User: A phenylalanine sits amid the strand residues of a site on my target, an RNase H family protein from Lactobacillaceae. What does a nanobody need to bind there?

Target: MIKLYTDAGINTNQNIAAISYYIDDNENQYEHSENVKSESNHYLEFLALKKALEYLKDKHSNDILLIFTDSKILYDSINKNYAKSFQNILDEIMALLKDYPDYFIKEIRDKQNNHAHMLVHKQIYSKYK

Starting nanobody: QVQLQESGGGLVQPGGSLRLSCSASGSIIEKYDMGWYRQALGKQRELVANIFTDGWTIYIDSVKGRFTISRDNAKNMVYLQMNSLKPEDTAVYFCNAEDLYPGPYGRRENYWGQGTQVTVSS

Backbone model:
């Protein structure tokens, strides 16, 4: 089972945005963060998941994917396969998810997503300084 | 440190039922997400079912409606009720305890039992 944690954030005062993902596939751990174009916080949550799935493409071992997000909109949109304002990026995410035999998404609280939060925070602060 | 011991495996006819139990020692299971995995001969270990600390459950498609995972935190026990068993359910079944919410530094705990054999044959 591949465990995937995603997060996104923006410092609106400095207009600095970042995404992160953390992946644990029971053998190895992978983490990434990067600055991205400033968008709405909701869009950035979709972008974080899309980028994580793009990284996993061609690297996954035909394993089950468990996705953790603290974004209710992302969680709801994936479960419904519908996102009024974000349908284009949701369609890209759903196409990437087709490669998995099964996938599950769980909505978690901010304090349950500490590592992905730390990665985003570090990414934004490195830019701010 | 958590130690996990499975029991309740055995030989059963197709359509039969078994109840697997997982006993934990060394720590309380209340803080762990608990799972059942299985490994058939010559195959990789696969998830069967998981029960989270908040009571949410997931099942792979091939066992949905037939298998039920449950936990008793007071007894430090996890169960897998297996109904309508099929020959393709034949495998070694493993109990798993893990912390799926890593801290800021990405560390998590992951524990496995020794496994219990389930054989479904006519």

Advisor: That is target Phe68, numbering each chain sequentially, the nanobody included. All structures and binding effects here come from computation, not measurement. Each round is compared with the template, the best design so far.

User: Would F52Y in the binder's CDR2 help or hurt the interaction?

Advisor: Hurt, by prediction. Phe52 rests against target Leu66, Phe68 and Lys106, whereas the tyrosine variant has no reliable pose. An added hydroxyl may suit this largely greasy patch poorly.

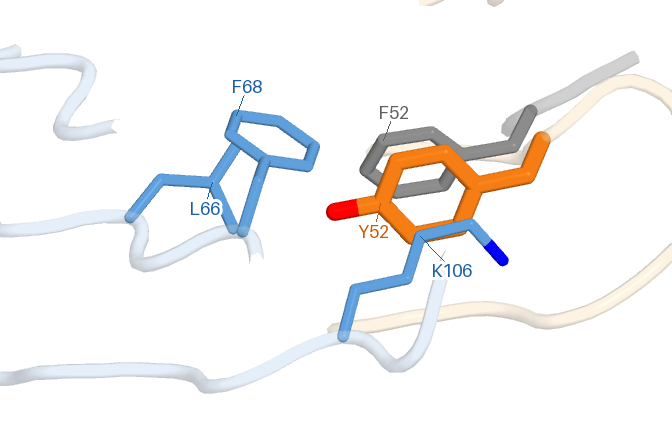
F52Y, with the old side chain gray, the new one orange, and target Leu66, Phe68 and Lys106 blue. In every panel, a dashed line is a polar contact in that particular model; the text counts only contacts that most of the models share.

User: Is D54N/G106S bad news for binding?

Advisor: Yes, very bad news in the model. In the template, binder Asp54 forms a salt bridge with target Lys106, and binder Gly106's backbone hydrogen-bonds to target Tyr22 and His115. The variant cannot be placed confidently. Losing either the charge or glycine's flexibility could be responsible.

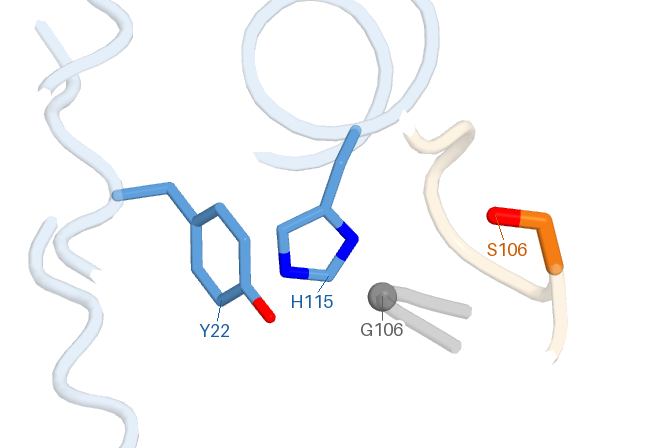
G106S laid onto the template's pose, with target Tyr22 and His115.

User: If Y101M were built, would it beat the template?

Advisor: Most likely, yes: predicted binding improves, making it the template. Tyr101 in CDR3 touches target Phe68, Ile108 and Gln112, while methionine finds no lasting partner. Elsewhere, binder Leu47 gains target Met1 and binder Trp56 gains target Phe104 and Ile105, but other contacts vanish, so the cause is unclear.

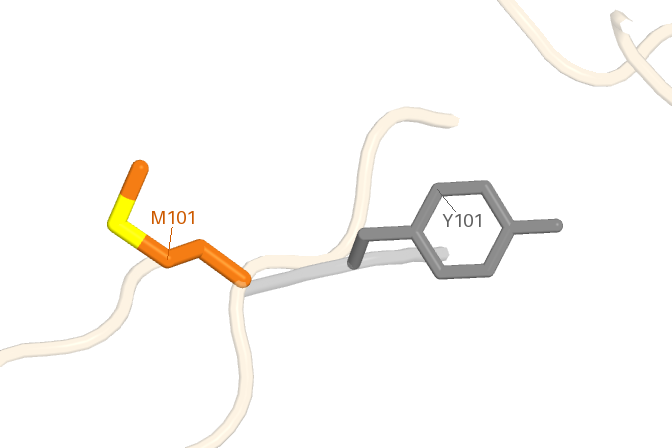
Y101M, with the old binder laid onto the new pose.

User: Is W56D a favourable substitution?

Advisor: No, it is predicted to be strongly unfavourable. Binder Trp56 lies against target Phe104, Ile105 and Lys106, and with aspartate no dependable pose emerges. A small, charged group probably cannot replace that broad ring.

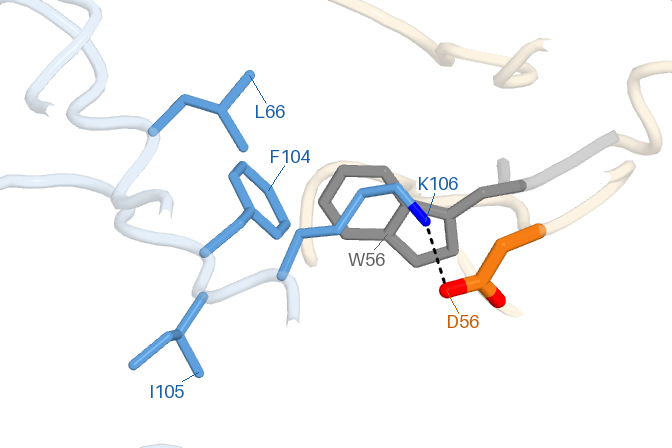
W56D, with target Leu66, Phe104, Ile105 and Lys106.

User: I need a binder at least as good as the template. Does D33S/M101F clear that bar?

Advisor: Yes, it surpasses it in the model, and both substitutions carry forward. Binder position 33, in CDR1, has no stable contact before or after. Phe101, unlike methionine, nestles against target Tyr5, Phe68, Ile108 and Gln112. The pose shifts, and binder Leu100 regains a backbone hydrogen bond to Tyr5. A nonpolar ring plausibly suits these aromatic and aliphatic neighbours, though the pairing prevents crediting either substitution alone.

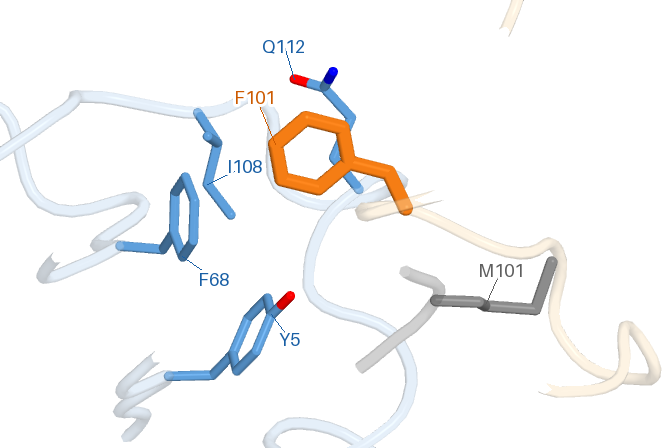
M101F, with the old binder laid onto the new pose beside target Tyr5, Phe68, Ile108 and Gln112.

User: Would R107K help or hurt?

Advisor: Help, the prediction says, so it joins the template. Neither arginine nor lysine here holds onto the target. Binder Trp112 newly meets target Asn26, so the benefit may be indirect.

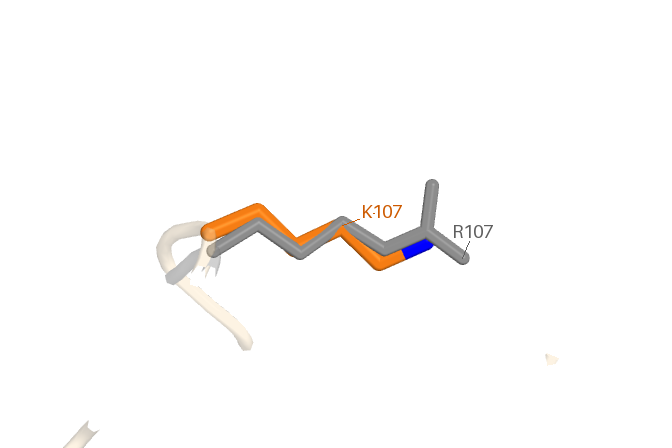
R107K, with no target residue near enough to draw.

User: Is R108A bad news?

Advisor: Yes, predicted binding drops sharply. Binder Arg108 makes a salt bridge with target Asp24, hydrogen-bonds to the backbone of Asn26 and leans on Gln29. Alanine only grazes Asp24, apparently lacking both the reach and the charge.

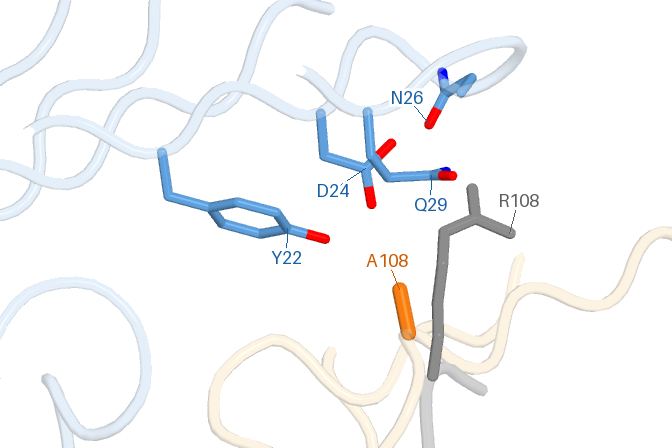
R108A, with target Tyr22, Asp24, Asn26 and Gln29.

User: Assuming W56M/Y59R were built, would it outdo the template?

Advisor: Probably not; it is expected to fall short. Binder Trp56 now covers target Leu66 and Lys106, and methionine keeps only Lys106. Binder position 59 just brushes target Phe104 either way. The lost ring is a plausible cause, but is not tested alone here.

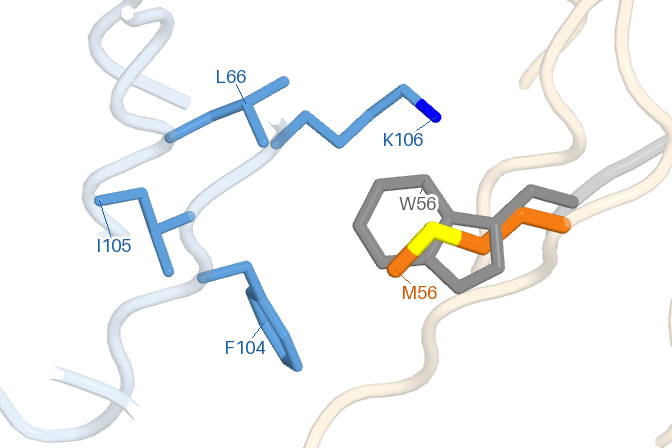
W56M, with target Leu66, Phe104, Ile105 and Lys106.

User: Could you say whether F52Y/R108Q is favourable?

Advisor: It is very unfavourable in the model. Binder Tyr52 keeps target Leu66 and Phe68 but loses Lys106. Neutral Gln108 trades arginine's interactions for a glancing touch on target Asp24. Both may contribute, since F52Y alone also scores as a loss on the starting design.

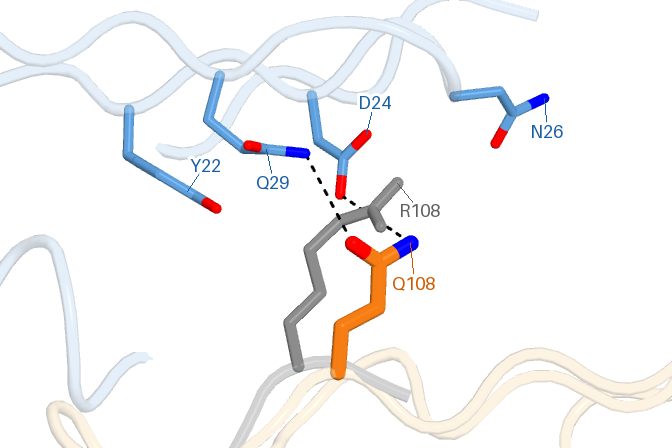
R108Q, with target Tyr22, Asp24, Asn26 and Gln29.

User: Does R108L at least match the template?

Advisor: No, its computed binding falls far short. Leucine settles against target Tyr22 and Asp24, and nearby loop residues gain target His115 and Met118. That seems poor compensation for arginine's salt bridge and hydrogen bond.

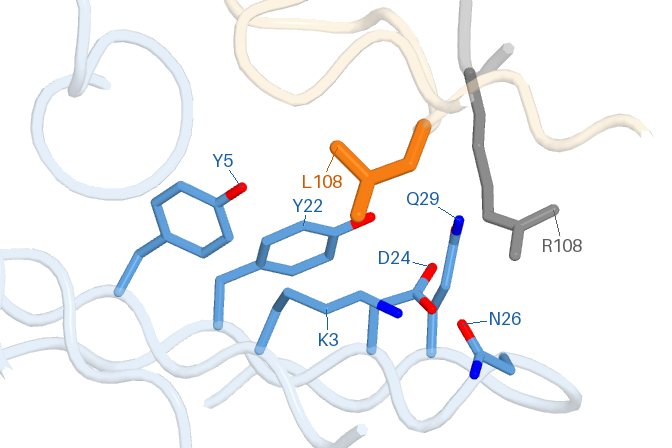
R108L, with target Lys3, Tyr5, Tyr22, Asp24, Asn26 and Gln29.

User: Would D54E/P102L help or hurt?

Advisor: Hurt badly, by prediction. Binder Asp54 pairs with target Lys106, and binder Pro102's backbone hydrogen-bonds to target Asn114. The variant yields no trustworthy pose. The longer acid may fit badly, or CDR3 may need proline's stiffness; this round cannot separate the two.

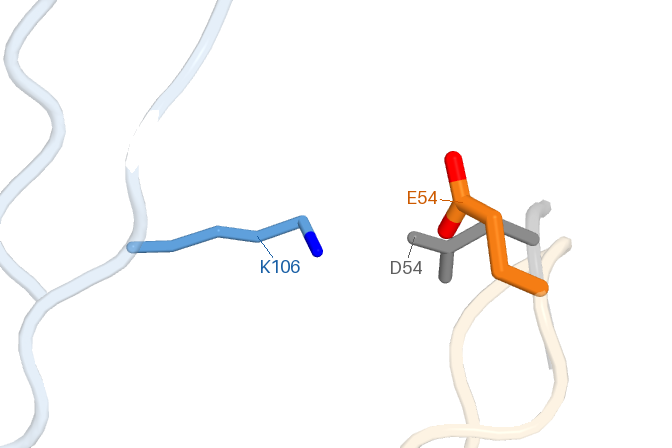
D54E, with target Lys106.

User: Is F101V bad news for binding?

Advisor: Yes, the modelled loss is large. Binder Phe101 spans target Tyr5, Phe68, Ile108 and Gln112, while valine retains only Gln112. It is hydrophobic too, but probably too short to reach the target's rings.

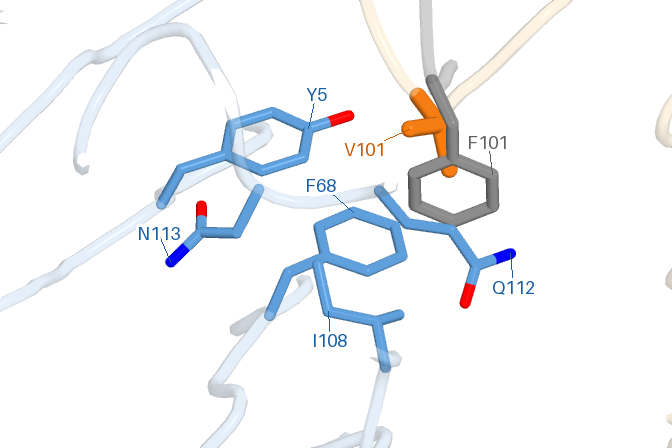
F101V, with target Tyr5, Phe68, Ile108, Gln112 and Asn113.

User: If G103P were made, would it beat the template?

Advisor: Probably not; they are predicted to be about even, so glycine stays. Either residue merely skims target Asn114. Binder Tyr105 gains a hydrogen bond to target Glu31 while binder Pro102 loses its bond to Asn114, and such trades may cancel.

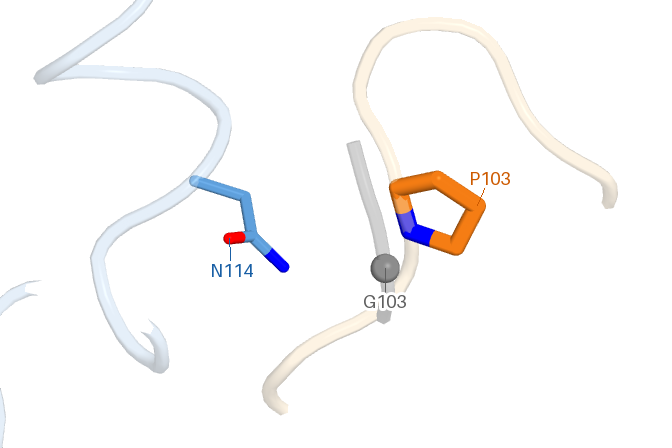
G103P, with target Asn114.

User: Is N110T a favourable change?

Advisor: No, it is computed to be highly unfavourable. Binder Asn110 hydrogen-bonds to target Asn26, whereas threonine makes no persistent contact, perhaps because its hydroxyl reaches less far than the amide. Binder Trp112 also leaves Asn26.

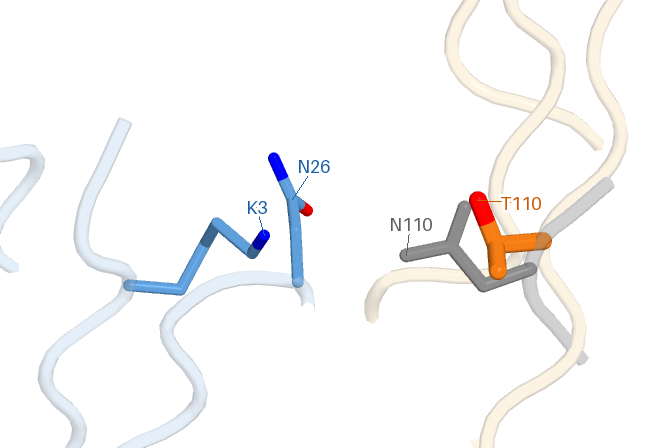
N110T, with target Lys3 and Asn26.

User: I need to equal the current template at least. Does W56D manage that on this background?

Advisor: No, it falls short in the prediction. Aspartate forms a salt bridge with target Lys106 but gives up tryptophan's packing against Leu66 and Lys106. The nonpolar cover appears to be worth more than the added charge pair.

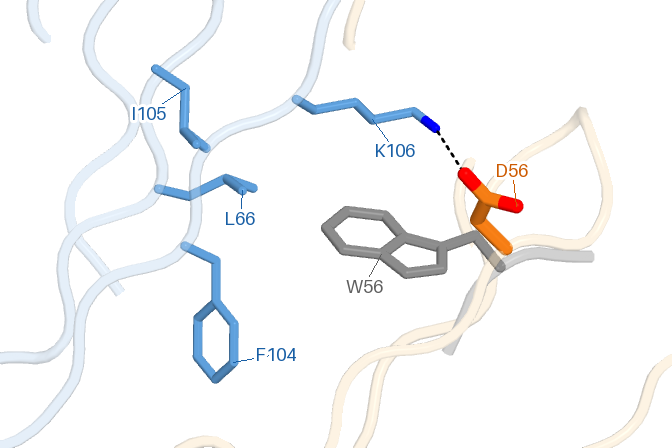
W56D, with target Leu66, Phe104, Ile105 and Lys106.

User: Would R108T help or hurt?

Advisor: Hurt greatly, according to the model. Threonine touches target Tyr5, Tyr22 and Asp24 and hydrogen-bonds to the latter two. Yet arginine's salt bridge and its reach to target Asn26 and Gln29 are gone, suggesting that charge and length outweigh the new contacts.

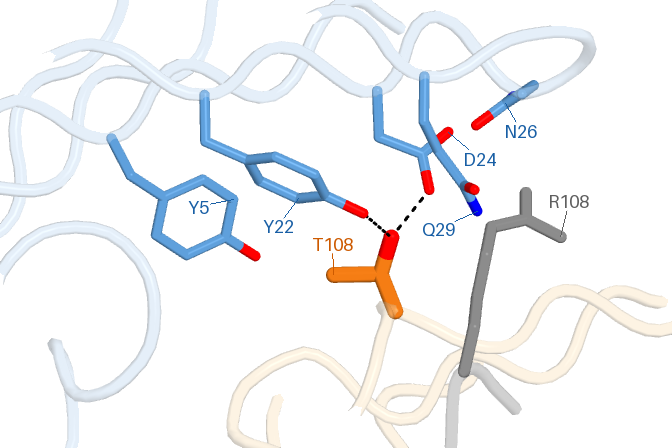
R108T, with target Tyr5, Tyr22, Asp24, Asn26 and Gln29.

User: Which design comes out best overall?

Advisor: The one carrying D33S/Y101F/R107K. It is predicted to bind far better than the start, with a confidently modelled interface.

Its sequence: QVQLQESGGGLVQPGGSLRLSCSASGSIIEKYSMGWYRQALGKQRELVANIFTDGWTIYIDSVKGRFTISRDNAKNMVYLQMNSLKPEDTAVYFCNAEDLFPGPYGKRENYWGQGTQVTVSS

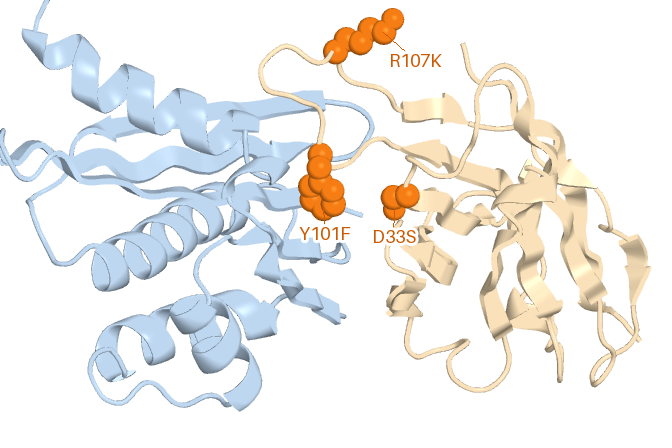
The whole final complex, with the target pale blue, the binder pale orange and side chains that differ from the start as orange spheres.

User: What does this target want from a binder?

Advisor: In CDR3, the predictions favour phenylalanine at 101, against target Tyr5, Phe68, Ile108 and Gln112. They also favour long, positive Arg108 for target Asp24, and the amide of Asn110 for target Asn26. Lysine is preferred to arginine at 107 despite making no stable contact, and position 103 tolerates proline.

In CDR2, they favour the rings of Phe52 and Trp56 over target Leu66 and Lys106. Binder Asp54 supplies a salt bridge there, though it is only ever changed alongside another residue, as is position 33.

They argue against tyrosine at 52, a smaller or acidic residue at 56, valine at 101, threonine at 110 and a shorter, neutral side chain at 108, even when a replacement brings new contacts.